# Side-chain replacements in an antibody Fv against a C_GCAxxG_C_C family protein

The target was a C_GCAxxG_C_C family protein from the Terrabacteria group: MSVQKAKDNYLGKNKRRLNCAQSILDSFREKFNIDEATFNKFSRFGGGGAPNGVCGAYYAAKYILEKTDPEKSKELDVFFIEAAKSLNCKEIRGLKTLSCLGCVEKASQFINNFCF

The starting antibody Fv, numbered sequentially within its heavy and light chains, was: VH: QVQLTESGPGLVAPSQSLSITCTVSGFAMKKYNVHWVRQPPGKGLEWLVVIHVGGGGAYNSALKSRLSISKDNSKSQVFLKMNSLQTDDTAMYYCARESTLEYWGQGTTLTVSS VL: DIELTQSPATLSVTPGDSVSLSCRASQSKDPILHWYQQKSHESPRLLIKYWSFLTSGIPSRFSGSGSGTDFTLSINSVETEDFGMYFCQQLSENLFTFGGGTKLEIK

The two are predicted to dock like this:
């Protein structure tokens, strides 16, 4: 459910298309009590706009986990690198290891399977 | 040093209930989920249940009606209960810690026999 | 629930052989997949997590691969300490499933 909701958010199936970072936050909004101000702040973190150019989907997942479970935040790095072969948005696109939708799927898959 | 140790009754009659305890050290159960996994003699591994850091759980769907899990963070203990035991519940019972099942106890044997 | 089918059930080899153990998922959802080793009278040991990440302390002769529904554990040049049971495990929707196992035994 949460994985499919994140994908649908990115594809625009939930009334408006969200960037990869907001797609993650919206899907887990109730469970992690993400407020509107935080959600809107993440509008700038799509397309390589996140700090250090990391994947926006990864960045949103990292944000959620650093607030709630720092040990799982470290494990996210291992998981995401194994799935995408990099944390950097432009590098992932260049390697073609995952699509942007694929990154949304993997980031949401991690949260859904390790945080609940 | 992360350690998990299972303890239980060893031998139980059919139709009775099982209660086994996992005692943990070297980590805080507020930070890590703990699982129960069993293995019948000569057979494979069967996942039973996880207790999450917040105290909720998820259960093997085939066994859900007979299982319950709880924990006491102050005692560093996780408790597994299983009702209506049958002879095919005879197995080694392990507890293990996430983030993957990287740390396992040595297991405790349960025999269900008349 | 996703079912995992491991094959073969038993694999008899001589030390030095290279082998591949198969794990197949019942649904095409690209599950998170781990591999465990269990030697006789021991608890399971995590070998590989997240499809291909070799856990600290595990020899480099072990490797994991695959995606979608088909996953493989490879052992390059089997050593005598490698004999035992091997299990794959998947995670989907906070539910865990083990495969039935492959027994690696000396020929």
């Amino acid at each position: 459910m949460s994985v499919q909701k994140a994908k649908d958010n990115y594809l625009g199936k939930n009334k408006r298309r969200l960037n990869c970072a907001q797609s993650i936050l919206d899907s887990f909004r109730e469970k992690f009590n993400i407020d509107e101000a935080t959600f809107n702040k993440f509008s700038r973190f799509g397309g390589g706009g996140a700090p250090n150019g990391v994947c926006g989907a990864y960045y949103a997942a990292k944000y959620i986990l650093e607030k709630t479970d720092p040990e799982k935040s470290k494990e996210l790095d291992v998981f995401f690198i194994e799935a995408a072969k990099s944390l950097n948005c432009k590098e992932i696109r260049g390697l073609k290891t995952l699509s942007c939708l694929g990154c949304v799927e993997k980031a949401s898959q991690f949260i859904n399977n390790f945080c609940f | 040093q992360v350690q998990l140790t299972e303890s239980g009754p060893g031998l139980v009659a059919p139709s009775q209930s099982l209660s086994i305890t996992c005692t943990v050290s070297g980590f805080a159960m507020k930070k890590y989920n703990v699982h129960w996994v069993r293995q019948p003699p000569g057979k494979g591994l069967e996942w039973l249940v996880v207790i999450h850091v917040g105290g909720g759980g998820a259960y093997n769907s085939a066994l859900k009606s007979r299982l319950s899990i709880s924990k006491d963070n102050s005692k560093s203990q996780v408790f597994l209960k299983m009702n209506s035991l049958q002879t095919d519940d005879t197995a080694m019972y392990y507890c293990a810690r996430e983030s993957t099942l990287e740390y396992w106890g040595q297991g405790t044997t349960l025999t269900v026999s008349s | 629930d996703i079912e995992l089918t491991q094959s073969p059930a038993t694999l008899s080899v001589t030390p030095g052989d290279s082998v591949s153990l198969s794990c197949r998922a019942s649904q095409s959802k690209d599950p998170i997949l781990h591999w465990y080793q269990q030697k006789s009278h021991e608890s399971p040991r995590l070998l590989i997590k997240y499809w291909s990440f070799l856990t600290s302390g595990i020899p480099s002769r072990f490797s994991g691969s695959g995606s979608g529904t088909d996953f493989t554990l490879s052992i390059n040049s089997v050593e005598t300490e490698d004999f035992g049971m091997y299990f794959c495990q998947q995670l989907s929707e906070n539910l865990f499933t083990f495969g039935g196992g492959t027994k690696l035994e000396i020929k």

All complexes were modelled, and the binding outcomes were predicted from them rather than measured.

## Heavy CDR-H1 and light CDR-L2

The first mutant changed heavy lysine 31 to serine, and predicted affinity fell steeply. The lysine had only grazed target Asp69 and Lys72, yet with serine the complex could not be modelled reliably. Losing a positive charge near target Asp69 and Glu71 may have mattered, but such faint contacts did not explain so large a fall.

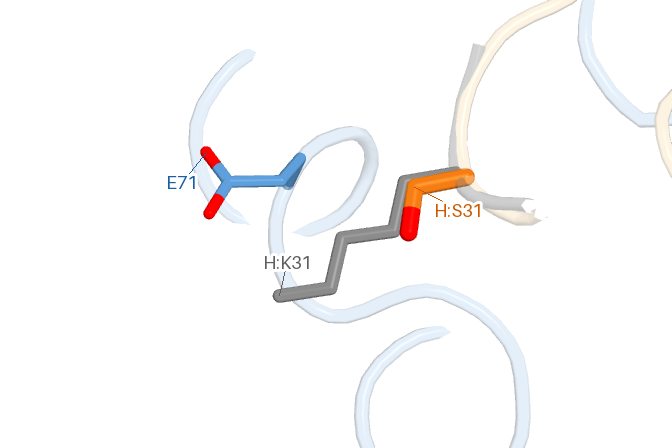
Heavy lysine 31 to serine, overlaid on the earlier pose near target Glu71, with the old side chain gray, the new one orange and the target blue. Each close-up shows one of several predicted models, with close polar atoms joined by dashes; some don't hold up in repeat predictions, and the text doesn't count them.

Replacing light phenylalanine 53 with tyrosine lowered predicted affinity sharply. The phenylalanine had rested against target Val78 and Glu82, whereas the mutant had no dependable placement. Tyrosine adds only a hydroxyl, so this site may have lacked either room or a bonding partner for it.

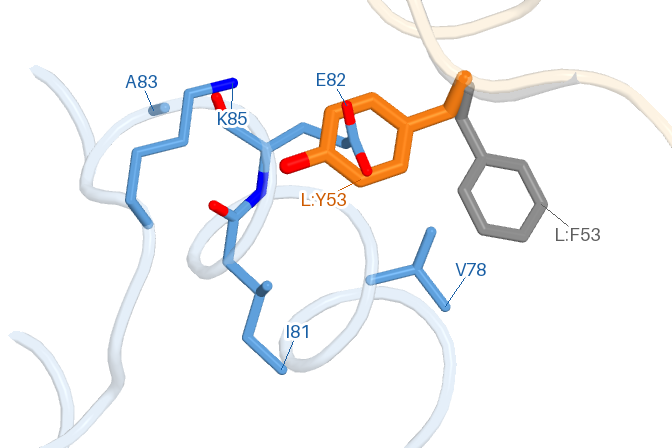
Light phenylalanine 53 to tyrosine, overlaid on the earlier pose beside target Val78, Ile81 and Glu82.

## Heavy CDR-H2, CDR-H3 and the target's C-terminus

With heavy threonine 100 changed to leucine, predicted affinity dropped far below that of the starting design, which remained the incumbent. The threonine had made no lasting contact with the target, and the mutant's binding mode was uncertain, so the contacts offered no explanation.

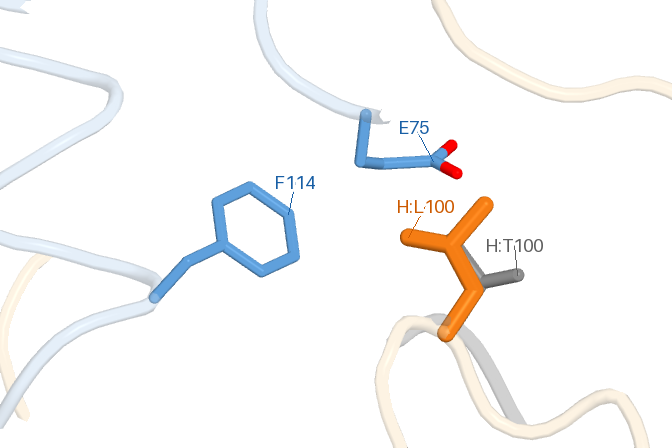
Heavy threonine 100 to leucine, superimposed on the earlier pose near target Glu75 and Phe114.

The next mutant combined three heavy-chain replacements: histidine 52 to asparagine, alanine 58 to arginine and threonine 100 to leucine. Predicted affinity rose, and all three passed into the new incumbent. Like the histidine, heavy Asn52 lay against target Phe116 and hydrogen-bonded to its backbone. The other two positions had previously been unengaged, but heavy Arg58 now leaned on target Phe116 and heavy Leu100 on target Phe114. The unchanged heavy Val50 also reached target Phe116.

Fuller burial of these aromatic rings was a plausible cause, although no single replacement could be credited. The same leucine had been strongly unfavorable alone, so a replacement that fails in one background can still belong to an improved combination.

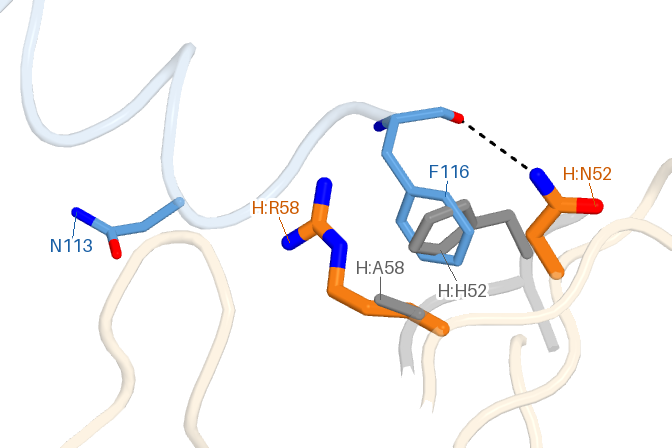
Heavy histidine 52 to asparagine and alanine 58 to arginine, with target Asn113 and Phe116.

## Along the target's acidic stretch

Changing light phenylalanine 53 to isoleucine reduced predicted affinity. The isoleucine still touched target Glu82 but no longer reached target Val78, and neighboring light Tyr50 lost its own packing against target Glu82. A flat ring apparently spanned this part of the helix better than a shorter, branched side chain. Together with the tyrosine result, this suggested a preference for a ring without a polar tip.

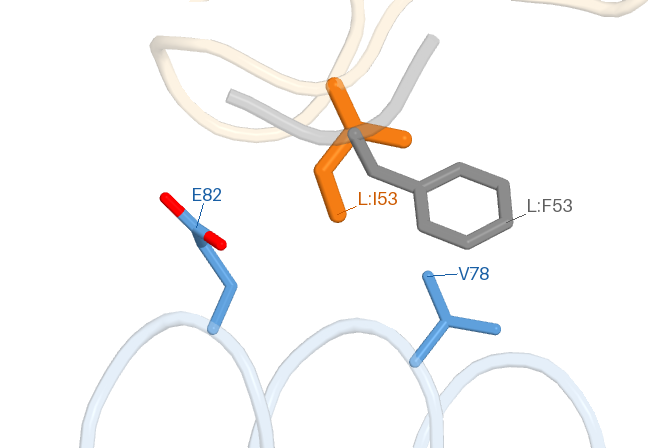
Light phenylalanine 53 to isoleucine, beside target Val78 and Glu82.

When heavy valine 53 was changed to leucine, predicted affinity rose, and the mutant became the incumbent. Valine had made no consistent contact, whereas leucine settled against target Asp69. Its extra carbon probably supplied the reach for van der Waals contact at the edge of the site.

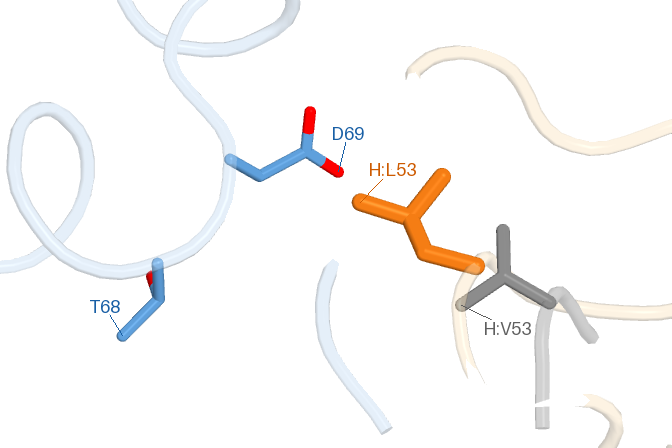
Heavy valine 53 to leucine, near target Thr68 and Asp69.

The replacement of heavy serine 99 with glycine brought a fall in predicted affinity. In the incumbent the serine sat against target Glu75, and that contact vanished with the side chain. Glycine may also have loosened CDR-H3, making the loop costlier to order on binding.

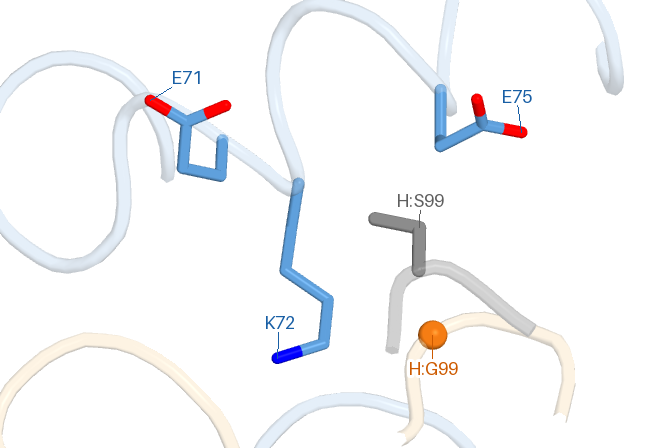
Heavy serine 99 to glycine, with target Glu71, Lys72 and Glu75.

Heavy glycine 56 to alanine, light tyrosine 50 to isoleucine and light leucine 91 to tyrosine were tested together, and predicted affinity fell markedly. Heavy Gly56 had only skimmed target Phe116, while light Leu91 had contacted target Asn113 and Phe114. Light Tyr50 had hydrogen-bonded to target Glu75 and nestled among that residue, Val78, Phe79, Glu82, Phe110 and Phe114. No trustworthy complex emerged for the mutant. Removal of the well-embedded tyrosine was a likely cause, but could not be separated from the bulk added at the other positions.

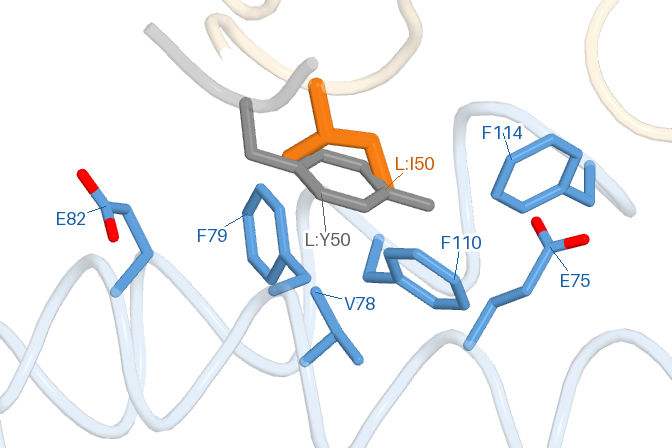
Light tyrosine 50 to isoleucine, among target Glu75, Val78, Phe79, Glu82, Phe110 and Phe114.

Changing heavy serine 99 to threonine left predicted affinity essentially level, and the incumbent kept its serine. Threonine preserved the packing against target Glu75, formed a hydrogen bond to it and also touched target Glu71. Either small hydroxyl-bearing residue thus appeared to suit the position. The extra contacts brought no evident benefit, perhaps because polar groups must give up bonds to water in order to pair.

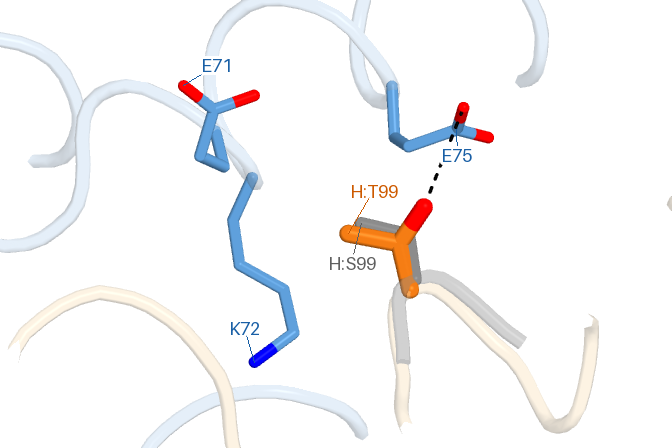
Heavy serine 99 to threonine, with target Glu71, Lys72 and Glu75.

## Around the target's phenylalanines

Another mutant changed heavy asparagine 52 to tyrosine, heavy glycine 57 to arginine and light tyrosine 50 to glycine. Its predicted affinity fell far below the incumbent's, and its position on the target was unresolved. Glycine removed both the ring and the hydroxyl of light Tyr50. Meanwhile, large side chains arrived near target Phe116, where heavy Asn52 had bonded to the backbone and heavy Gly57 had made glancing contact. A cavity at one site, crowding at the other, or both could have been responsible.

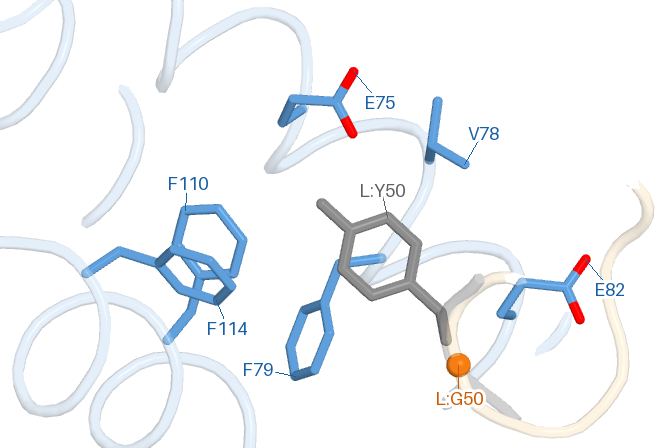
Light tyrosine 50 to glycine, overlaid on the earlier pose among target Glu75, Phe79, Phe110 and Phe114.

On changing heavy asparagine 33 to glutamine, predicted affinity fell substantially. The asparagine had scarcely met target Lys72 and Phe116. The longer glutamine hydrogen-bonded to the backbone of target Phe116, and the backbone of heavy Lys31 gained a bond to target Lys72. However, heavy Asn52 lost its hydrogen bond to target Phe116, and both it and heavy Val50 stopped packing there. The new bond seemed to have displaced a more valuable arrangement.

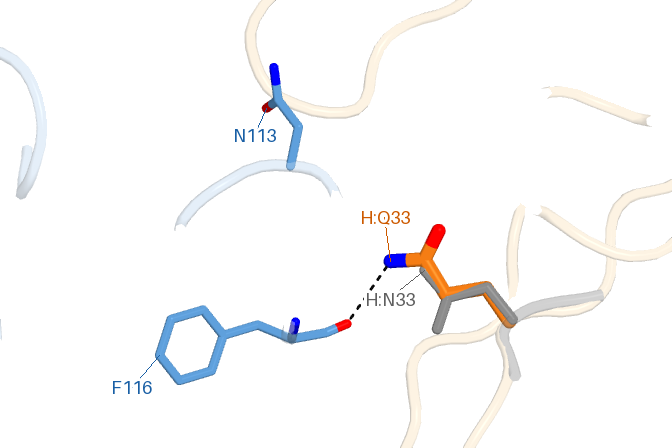
Heavy asparagine 33 to glutamine near target Asn113 and Phe116, with the old binder overlaid on the new pose.

Light tyrosine 50 to histidine, made alone, produced a large fall in predicted affinity. No reliable binding mode was found. Although histidine is aromatic and can form hydrogen bonds, its smaller, more polar ring probably could not both cover target Val78, Phe79, Phe110 and Phe114 and reach target Glu75.

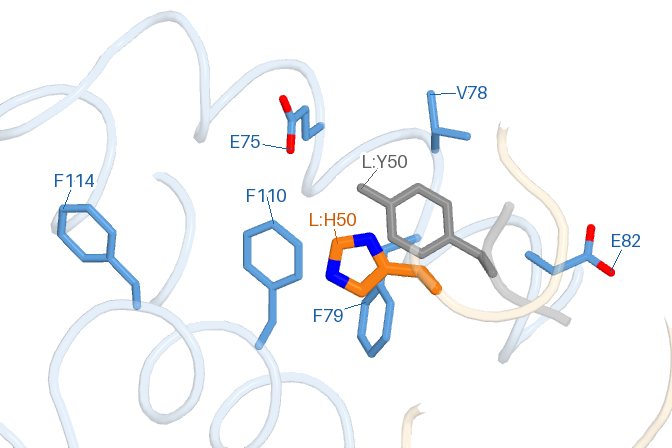
Light tyrosine 50 to histidine, among target Glu75, Val78, Phe79, Phe110 and Phe114.

Heavy asparagine 52 to isoleucine was next combined with heavy serine 99 to valine and light leucine 91 to glutamine. Predicted affinity dropped greatly, and the mutant could not be placed with any certainty. Nonpolar groups had replaced polar ones facing the target's Phe116 backbone and Glu75, while an amide had replaced the leucine beside target Phe114. Each was a plausible chemical mismatch, but their separate contributions were unknown.

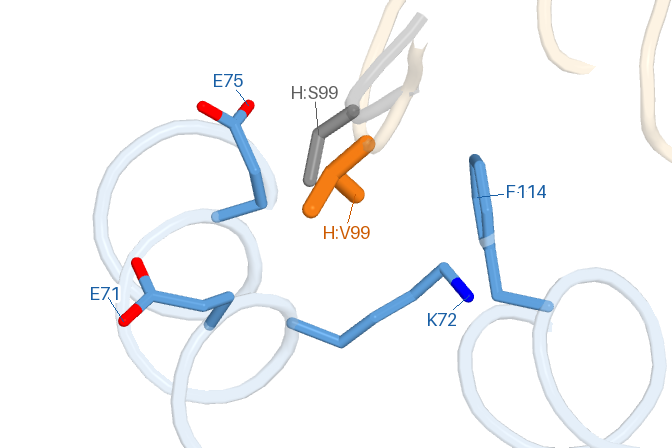
Heavy serine 99 to valine, superimposed on the earlier pose near target Glu71, Lys72, Glu75 and Phe114.

The single replacement of heavy asparagine 52 with leucine sent predicted affinity steeply down and left no well-defined complex. Leucine is similar in size to asparagine, but its side chain cannot hydrogen-bond to the backbone of target Phe116. Both histidine and asparagine had made that bond, which suggested that this position needed a polar group as well as a good fit.

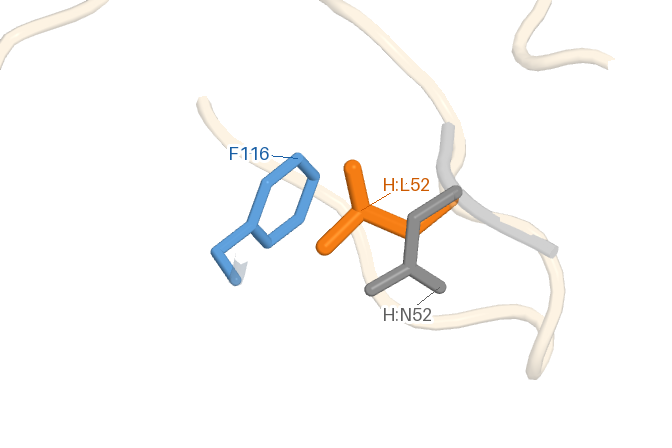
Heavy asparagine 52 to leucine, overlaid on the earlier pose beside target Phe116.

Changing light leucine 91 to valine raised predicted affinity, and this mutant took over as the incumbent. Valine kept the contacts with target Asn113 and Phe114, and the gains appeared elsewhere. Light Asn94 acquired a hydrogen bond to the backbone of target Asn112 and came against target Phe114, while heavy Ser99 bonded to target Glu75. The smaller hydrophobic side chain may have let the surrounding loops sit more closely on the target.

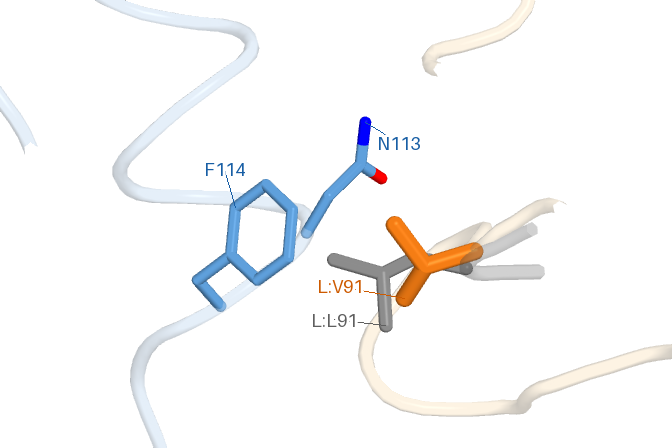
Light leucine 91 to valine, beside target Asn113 and Phe114.

After heavy valine 50 was changed to asparagine, predicted affinity fell by a wide margin. Valine had packed against target Phe116, which the asparagine hardly reached. Heavy Arg58 gained a bond to the backbone of target Asn112, but the hydrogen bonds from heavy Asn52 to target Phe116 and from heavy Ser99 to target Glu75 disappeared, as did the contact of heavy Leu53 with target Asp69. A nonpolar surface here probably helped to seat the heavy chain as a whole.

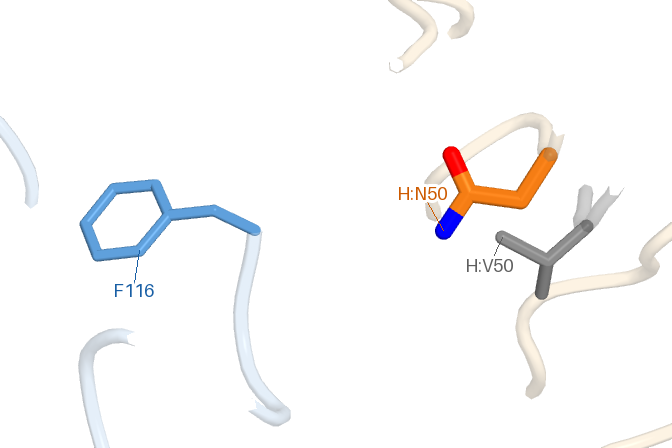
Heavy valine 50 to asparagine, beside target Phe116.

Light tyrosine 50 to leucine lowered predicted affinity severely, and modelling gave no convincing complex. Leucine was hydrophobic, but it lacked both the broad ring that had lain among the target's phenylalanines and the hydroxyl that had bonded to target Glu75. As with histidine, supplying only part of tyrosine's chemistry appeared insufficient.

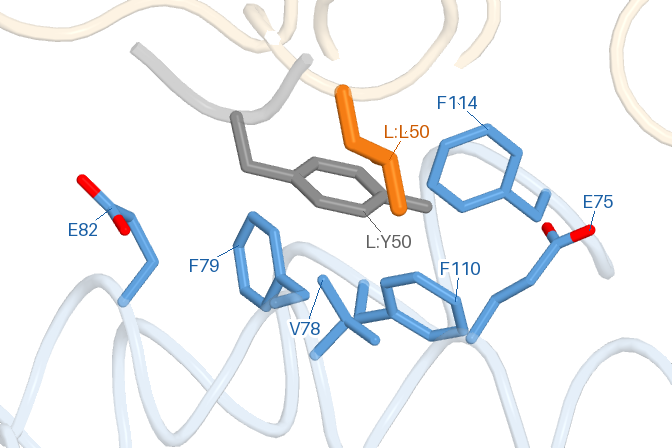
Light tyrosine 50 to leucine, among target Glu75, Val78, Phe79, Phe110 and Phe114.

## The interface as a whole

The best design overall was the last incumbent: VH: QVQLTESGPGLVAPSQSLSITCTVSGFAMKKYNVHWVRQPPGKGLEWLVVINLGGGGRYNSALKSRLSISKDNSKSQVFLKMNSLQTDDTAMYYCARESLLEYWGQGTTLTVSS VL: DIELTQSPATLSVTPGDSVSLSCRASQSKDPILHWYQQKSHESPRLLIKYWSFLTSGIPSRFSGSGSGTDFTLSINSVETEDFGMYFCQQVSENLFTFGGGTKLEIK

It differed from the start at heavy Asn52, Leu53, Arg58 and Leu100 and at light Val91. Its predicted affinity was far higher, and its interface was modelled with confidence.

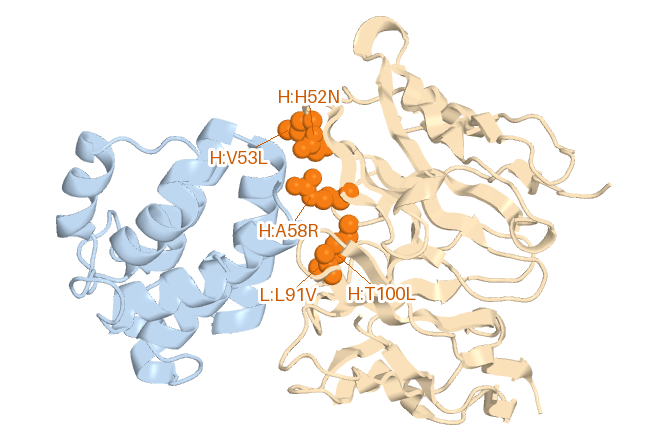
The final complex, with the target pale blue, the binder pale orange and the side chains that differ from the start as orange spheres.

On the target's helical face, the predictions favored tyrosine at light 50, with its ring on the hydrophobic patch and a hydrogen bond to target Glu75, and phenylalanine at light 53 across target Val78 and Glu82. A small hydroxyl-bearing residue suited heavy 99. Several supporting positions were never varied, so their preferences remained untested. Among these, light Ile32 and Trp51 covered target Phe79, light Lys49 and heavy Glu98 formed salt bridges with target Glu75 and Lys72 respectively, and heavy Tyr32 bonded to target Glu71.

At the target's C-terminus, the predictions favored a compact hydrogen-bonding residue at heavy 52 and nonpolar valine at heavy 50, both against target Phe116. Heavy Arg58 and Leu100 added cover for target Phe116 and Phe114, although they were favored only as part of a combination. Valine was preferred to leucine at light 91, beside the CDR-L3 hydrogen bonds to the target's backbone, whereas the longer leucine was preferred at heavy 53, where it reached target Asp69.

The predictions argued against replacing light Tyr50 or Phe53, making heavy 52 nonpolar or heavy 50 polar, removing the side chain at heavy 99, and shortening heavy Lys31 to serine. They also disfavored new hydrogen bonds that came at the expense of the packing around target Phe116, as with glutamine at heavy 33.